# Fitting a helical minibinder to an MpsC domain

A proline stands at the start of a helix in this binding site, with leucines nearby and a tyrosine on a neighbouring helix. The site belongs to the Na+-translocating membrane potential-generating system MpsC domain-containing protein from Chamaesiphon.

Target sequence: MVNAELTVGQLERKLSQKLQALYKEKLGHRPSQITCKLFDQKVVIIIEDSITPTEQLLLATGDNRLAEQVRSNLDEAIAPYIRETIEQILEAKVEDLLIDATIETGRMAIVTVLADNPIARKIEATPKGKKLPKASAIPFS

Starting binder, 78 residues: SEEELEKLKKALEKVKNKLIKKYKEFLKEVKKEAKEKGGKDGESFFFEKHKYFNKLFAALLEGQKALKEAERRRRRRR

Here is the predicted structure of the unmutated complex.
């Protein structure tokens, strides 16, 4: 479906699903959950269980500095693909992409600033100004 | 036996140290590749090598878990 037919919530879900696939494809590791929230020209993304087996082992052996270096290298390598995914799904250019992680809890946060508001179907808030969607052809049994 | 468990524990530690050393060498290669190639070739090299190491470290983690469980069962049988 084109973005004009998707709600903000549907765009958030679509982005989460695509990011899950990206992580599996590029890193061979699927996070347990990715939550995306769109507001204004910003996207906040939280990724759970983002820490790879490599990082887990390094942390378990006390090599925290190397584990942090691995995370930094991974973030640098995947950031262009994250940017491309966001731009494709939201049909808006990314101005800033900020990534940080808490290795001890396995979480990543991505904050994105967009150049323009993404296109999405608006949920009408003013009942007098507009009729309900014309999906009235559905009362068919 | 307790002797067999100790030998396996030492073997896993040796493998762990060797893998960590190889991973540090890989990170140096990544920095060198980024300087010389960049672009798609540098990304492909990094992702493929990282996946390779992830498989090895995941196997090592599973082996360590198995050893800890075996040690726990043995201590409880005393």
């Amino acid at each position: 479906m084109v973005n004009a037919e998707l709600t903000v919530g549907q765009l958030e879900r679509k982005l989460s699903q695509k990011l899950q696939a990206l992580y599996k494809e590029k890193l061979g590791h699927r996070p347990s959950q990715i939550t995306c929230k769109l507001f204004d020209q910003k996207v906040v993304i939280i990724i759970e269980d983002s820490i790879t087996p490599t990082e887990q082992l390094l942390l378990a052996t006390g090599d925290n500095r190397l584990a942090e270096q691995v995370r930094s290298n991974l973030d640098e390598a995947i950031a262009p693909y994250i940017r491309e995914t966001i731009e494709q799904i939201l049909e808006a250019k990314v101005e800033d992409l900020l990534i940080d992680a808490t290795i001890e809890t396995g979480r990543m946060a991505i904050v994105t600033v967009l150049a323009d508001n993404p296109i999405a179907r608006k949920i009408e808030a003013t009942p007098k100004g507009k009729k309900l969607p014309k999906a009235s052809a559905i009362p068919f049994s | 036996s307790e002797e067999e468990l100790e030998k396996l524990k030492k073997a896993l530690e040796k493998v762990k140290n060797k893998l960590i050393k190889k991973y540090k060498e890989f990170l140096k290669e990544v920095k060198k590749e980024a300087k010389e190639k960049g672009g798609k070739d540098g990304e492909s090299f990094f992702f493929e090598k990282h996946k390779y190491f992830n498989k090895l470290f995941a196997a090592l983690l599973e082996g360590q878990k198995a050893l800890k469980e075996a040690e726990r069962r043995r201590r409880r049988r005393r």

All structures and binding outcomes here were computed, and none was measured.

The binder's first helix lay against target Leu58, Thr61, Leu66 and Val70. Its second ran from target Tyr81, past Lys26 and Leu27, to Pro53 and Leu57. A script chose the swaps, and each design was compared with the baseline, the best sequence up to that point.

## 1. K16Y and N54F

Together, K16Y and N54F were predicted to diminish binding. Binder Lys16 had rested on target Thr61, while binder Asn54 hydrogen-bonded to the backbone of target Leu27 and Thr54 and to the Thr54 side chain. Phenylalanine cannot make those bonds, a plausible cost, but the new complex was too uncertain to separate the swaps.

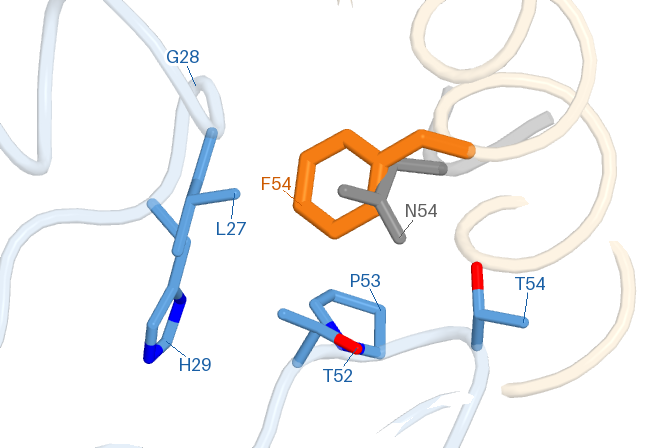
N54F near target Leu27, Thr52, Pro53 and Thr54, with the old side chain gray, the new one orange and target residues blue. The close-ups each come from a single predicted structure, whose polar contacts are dashed; the text goes by what most predictions agree on, which may be fewer bonds.

## 2. F47Y and K51S

The modelled interaction got weaker with F47Y and K51S, and no reliable pose emerged. Binder Phe47 had sat among target Lys26, Leu27, Ala77 and Tyr81, and binder Lys51 had reached the backbone of target Glu25. Tyrosine may have put a hydroxyl in an awkward place, or serine may have fallen short of that backbone.

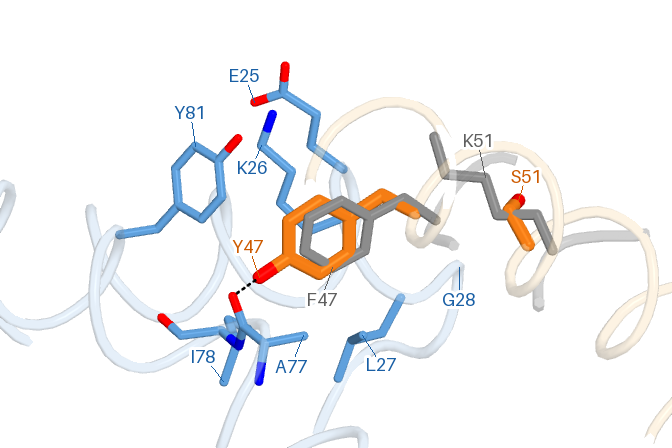
F47Y and K51S beside target Glu25, Lys26, Leu27, Ala77 and Tyr81.

## 3. F47N

On its own, F47N was predicted to diminish binding. The binder could not be placed with confidence, but a small amide would probably cover target Leu27, Ala77 and Tyr81 poorly, and burying it would cost hydrogen bonds to water.

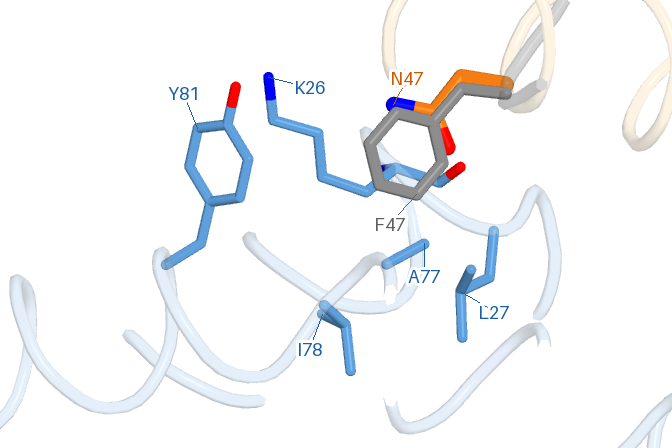
F47N among target Lys26, Leu27, Ala77 and Tyr81.

## 4. E43F and L60V

With E43F and L60V, the modelled interaction got stronger, and this design became the baseline. Binder Glu43 had hydrogen-bonded to target Tyr81; Phe43 lay against target Glu76 and Ala77 instead. Binder Val60 kept the leucine's contact with target Leu57. Elsewhere, binder Lys40 reached target Pro80 and Tyr81, and binder Lys16 shifted from target Thr61 to Leu57. Removing a negative charge near Glu76 while adding nonpolar surface could explain the gain, though neither swap was tested alone.

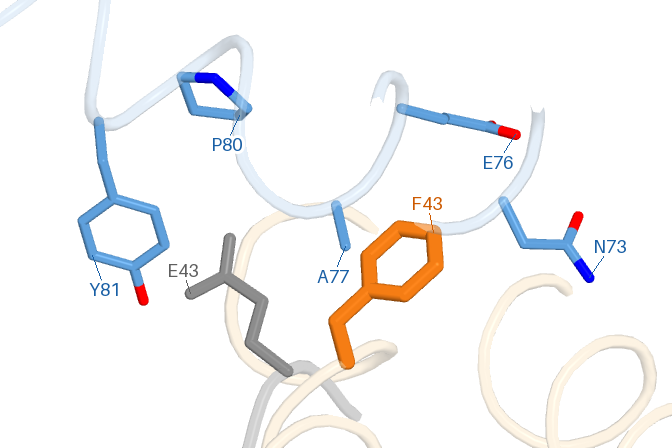
E43F beside target Glu76, Ala77, Pro80 and Tyr81.

## 5. F43W and F57V

Combining F43W with F57V made the modelled interaction weaker. Binder Trp43 added target Asn73 to its neighbours, and binder Val57 still met target Pro53, Thr54 and Leu57. The binder's first helix traded some contacts, and its Lys40 left target Pro80. Valine may have covered the same patch less fully, or the indole may have nudged the binder.

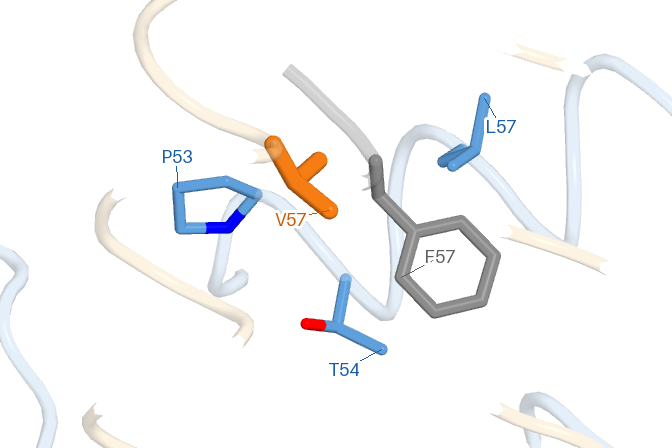
F57V against target Pro53, Thr54 and Leu57.

## 6. K16G and F43I

K16G with F43I was predicted to diminish binding, and left the binder's position uncertain. Glycine removed the side chain that had touched target Leu57, and it tends to destabilize helices. Isoleucine lacked the flat ring that had covered target Glu76 and Ala77. Either could have been responsible.

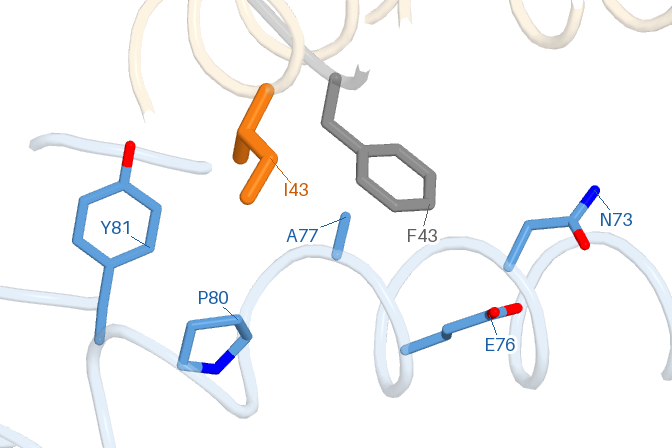
F43I near target Glu76, Ala77 and Pro80.

## 7. F53Y and A58S

Predicted binding was about the same after F53Y and A58S, so the baseline stayed. Binder residue 53 only grazed target Thr54 with either ring, and binder Ser58 sat on target Pro53 as alanine had. Both added hydroxyls seemed to be tolerated.

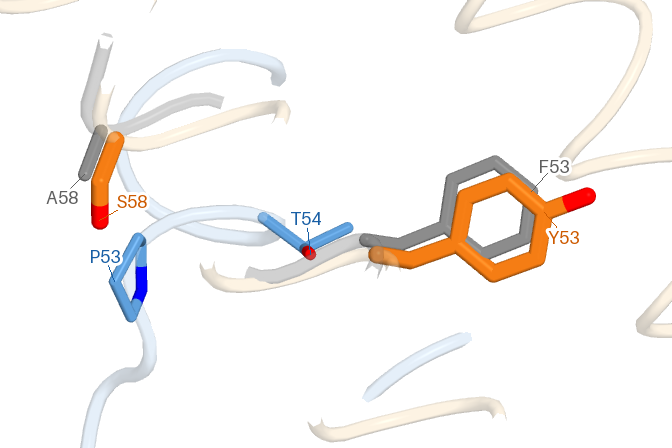
A58S and F53Y beside target Pro53 and Thr54.

## 8. K16V

The single swap K16V weakened the modelled interaction. Binder Val16 touched target Leu57 just as lysine had, so the contacts did not explain the loss. Lysine's longer reach or greater helix propensity may have mattered.

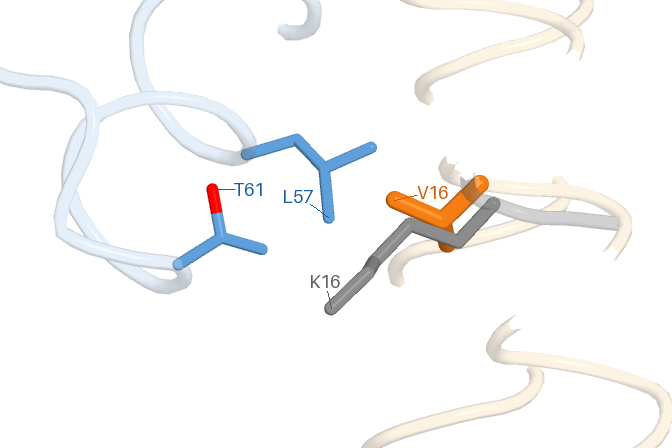
K16V near target Leu57 and Thr61.

## 9. L27M

L27M left the modelled interaction essentially unchanged and was not kept. Binder Leu27 had leaned on target Gln69, whereas methionine reached target Asn73. One contact with a polar neighbour apparently substituted for another.

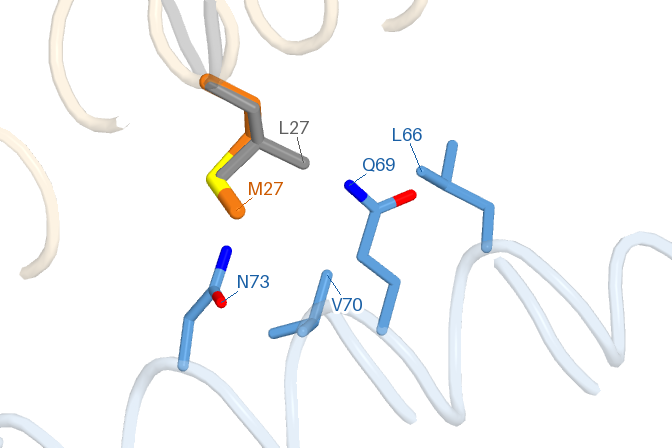
L27M beside target Gln69 and Asn73.

## 10. F47Y and A58L

The pair F47Y and A58L was predicted to diminish binding sharply, with no trustworthy pose. Tyrosine again added a hydroxyl beside target Leu27, Ala77 and Tyr81. Leucine may have crowded target Pro53, where the smaller alanine and serine had fitted. The damage could not be assigned to either swap.

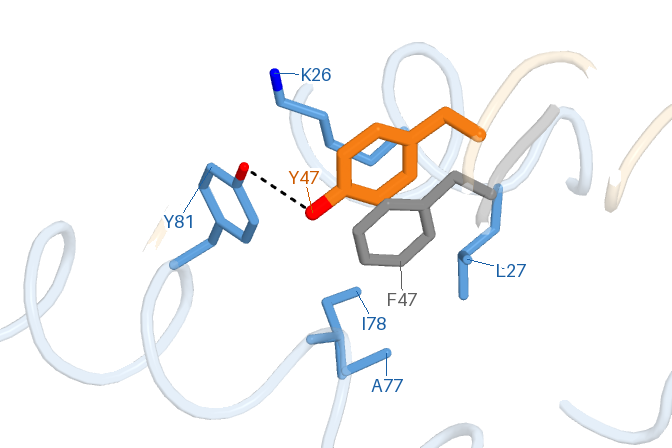
F47Y among target Lys26, Leu27, Ala77 and Tyr81.

## 11. K16W

The modelled interaction got much weaker with K16W. Binder Lys16 had lain on target Leu57, and no dependable placement was found for the tryptophan design. Taken with the valine result, this suggested that the position suited a slender, flexible side chain better than added hydrophobicity.

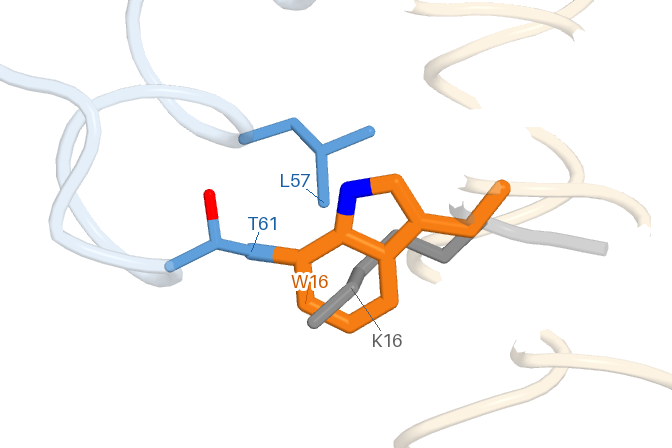
K16W near target Leu57 and Thr61.

## 12. H50F and Q64F

Introducing H50F and Q64F made little difference to predicted binding, and the baseline stood. Binder His50 had touched target Leu74; Phe50 also reached target Leu27, Thr52, Thr54 and Val70. Binder Phe64 settled on target Leu57, which glutamine had only brushed, while binder Phe57 lost target Pro53. The contacts alone did not explain why broader packing brought no gain.

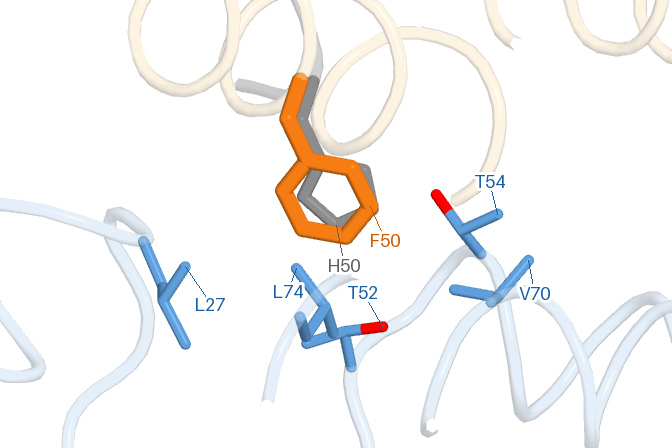
H50F among target Leu27, Thr52, Thr54, Val70 and Leu74.

## 13. K51Y and F57L

A large drop in binding was predicted for K51Y with F57L, and the pose was unreliable. Binder Lys51 had stretched along target Lys26, Leu27 and Gly28 and bonded to the Glu25 backbone, an arrangement a rigid ring would struggle to copy. Leucine at binder position 57 also offered less surface to target Pro53, Thr54 and Leu57.

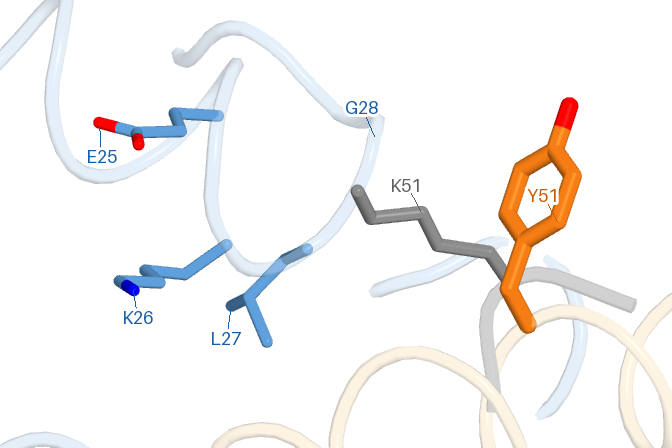
K51Y beside target Glu25, Lys26, Leu27 and Gly28.

## 14. K16R and F57I

K16R and F57I together weakened the modelled interaction, leaving no convincing complex. Arginine preserved the charge beside target Leu57 but had a bulkier tip. Isoleucine removed the ring over target Pro53 and Thr54. That ring's loss had accompanied earlier setbacks, though always alongside another swap.

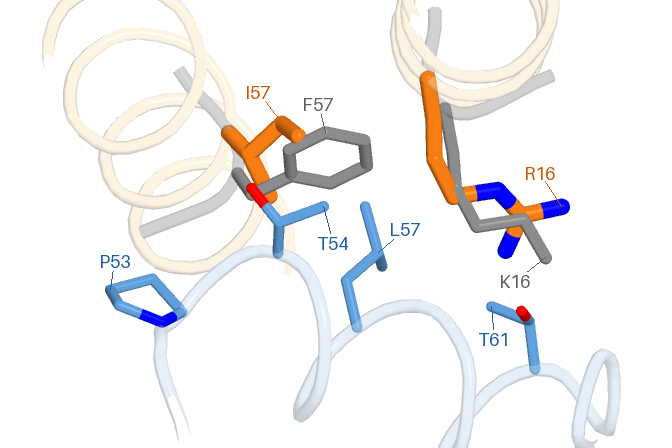
F57I and K16R near target Pro53, Thr54, Leu57 and Thr61.

## 15. K40S and F53Y

With K40S and F53Y, the modelled interaction held roughly steady, and neither was carried forward. Binder Lys40 had touched target Pro80 and Tyr81 and formed a salt bridge with Glu84; serine made no lasting contact. Binder Tyr53 again skimmed target Thr54. The bridge appeared dispensable, perhaps because water competes well for charges at an interface's edge.

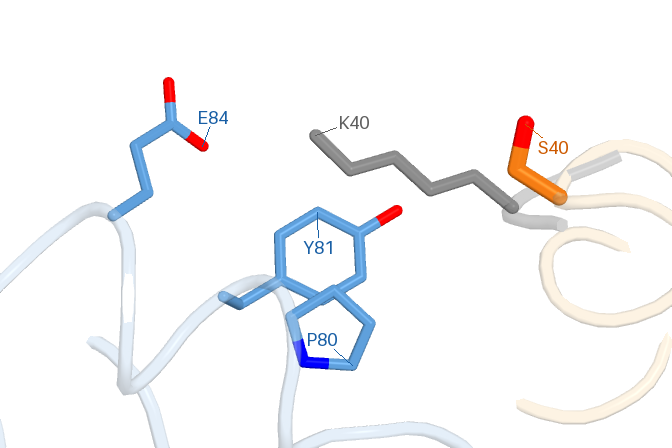
K40S near target Pro80, Tyr81 and Glu84.

## 16. F57L and Q64L

The modelled interaction became far weaker under F57L and Q64L, with the binder's placement in doubt. Binder Gln64 had hardly met target Leu57, whereas binder Phe57 had covered it along with Pro53 and Thr54. Losing the ring seemed the likelier cause, although this design did not isolate it.

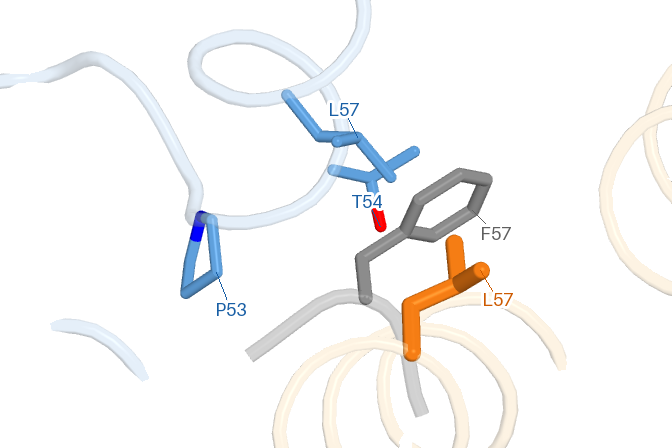
F57L against target Pro53, Thr54 and Leu57.

## 17. F47L

F47L alone was predicted to boost binding, and it gave the new baseline. Binder Leu47 kept target Lys26, Ala77 and Tyr81 but gave up target Leu27. Binder Phe43 now reached target Pro80 and binder Asn54 reached target Thr52, while binder Leu27 left target Gln69. Leucine is close to asparagine in size but nonpolar, so a compact hydrophobic group may have let the helix seat better.

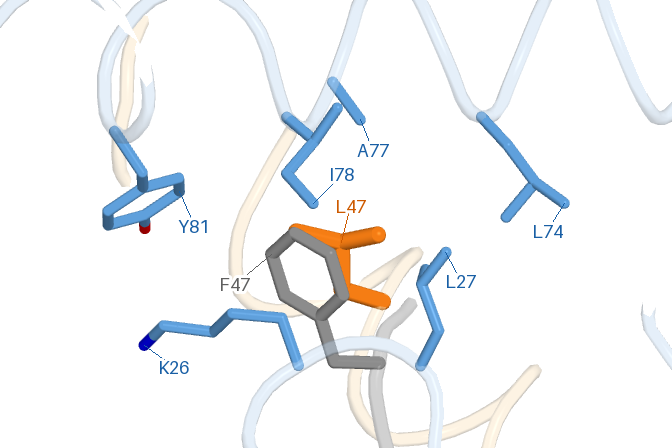
F47L among target Lys26, Leu27, Ala77 and Tyr81.

## 18. K31W and L61Q

The modelled interaction got much stronger with K31W and L61Q, and both were kept. Binder Lys31 had scarcely touched target Gln69; Trp31 lay across target Asn73 and Glu76. Binder Gln61 retained target Pro53, gave up Leu57 and hydrogen-bonded to Gln56. In addition, binder Lys35 formed a salt bridge with target Glu76 and binder Lys16 bonded to target Thr61, while binder Phe46 lost target Leu74. New packing and better polar pairing may both have contributed.

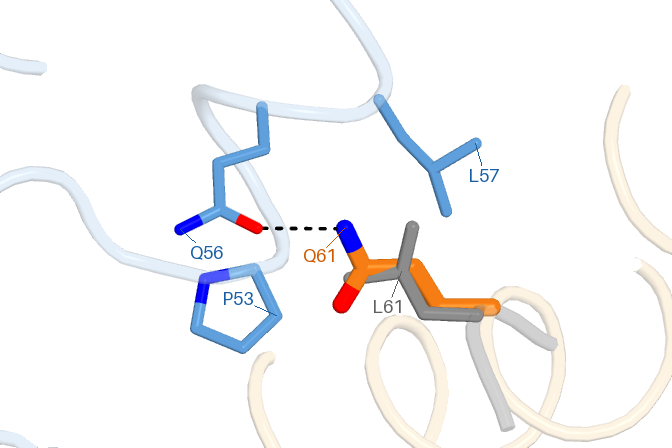
L61Q beside target Pro53, Gln56 and Leu57.

## What the target wants

Design 18 was the best overall, carrying K31W, E43F, F47L, L60V and L61Q. Its interface was modelled with confidence, and its predicted binding was far stronger than at the start.

Final sequence: SEEELEKLKKALEKVKNKLIKKYKEFLKEVWKEAKEKGGKDGFSFFLEKHKYFNKLFAAVQEGQKALKEAERRRRRRR

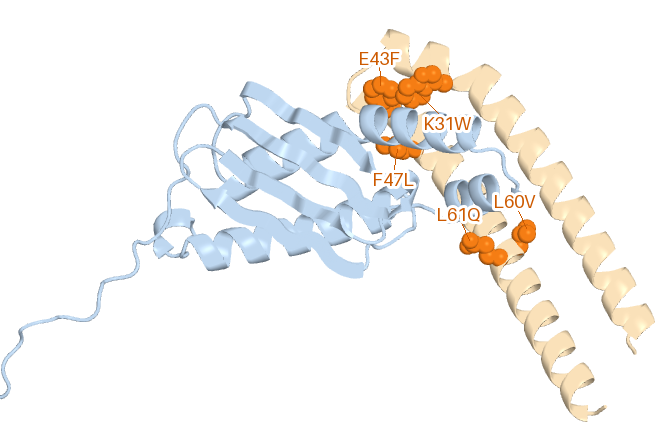
The final complex, with the target pale blue, the binder pale orange and side chains that differ from the start as orange spheres.

The predictions favor a compact hydrophobe at binder position 47, against target Ala77 and Tyr81: leucine beat phenylalanine, which beat asparagine. They also favor lysine at binder position 16, beside target Leu57 and Thr61, over valine or tryptophan.

The remaining preferences rest on paired swaps. On the binder, they point to Phe57 over target Pro53, Thr54 and Leu57, with Phe43 and Trp31 covering the target helix around Glu76. They support keeping binder Lys51 and Asn54 for backbone hydrogen bonds, a small residue at binder position 58 against target Pro53, and binder Gln61 opposite target Gln56.

The predictions argue against polar groups at binder position 47, bulk at 16 or 58, rings at 51 or 54, and aliphatic replacements at 57. Binder positions 27, 40 and 53 looked tolerant, and extra aromatic contacts at 50 and 64 brought no predicted advantage.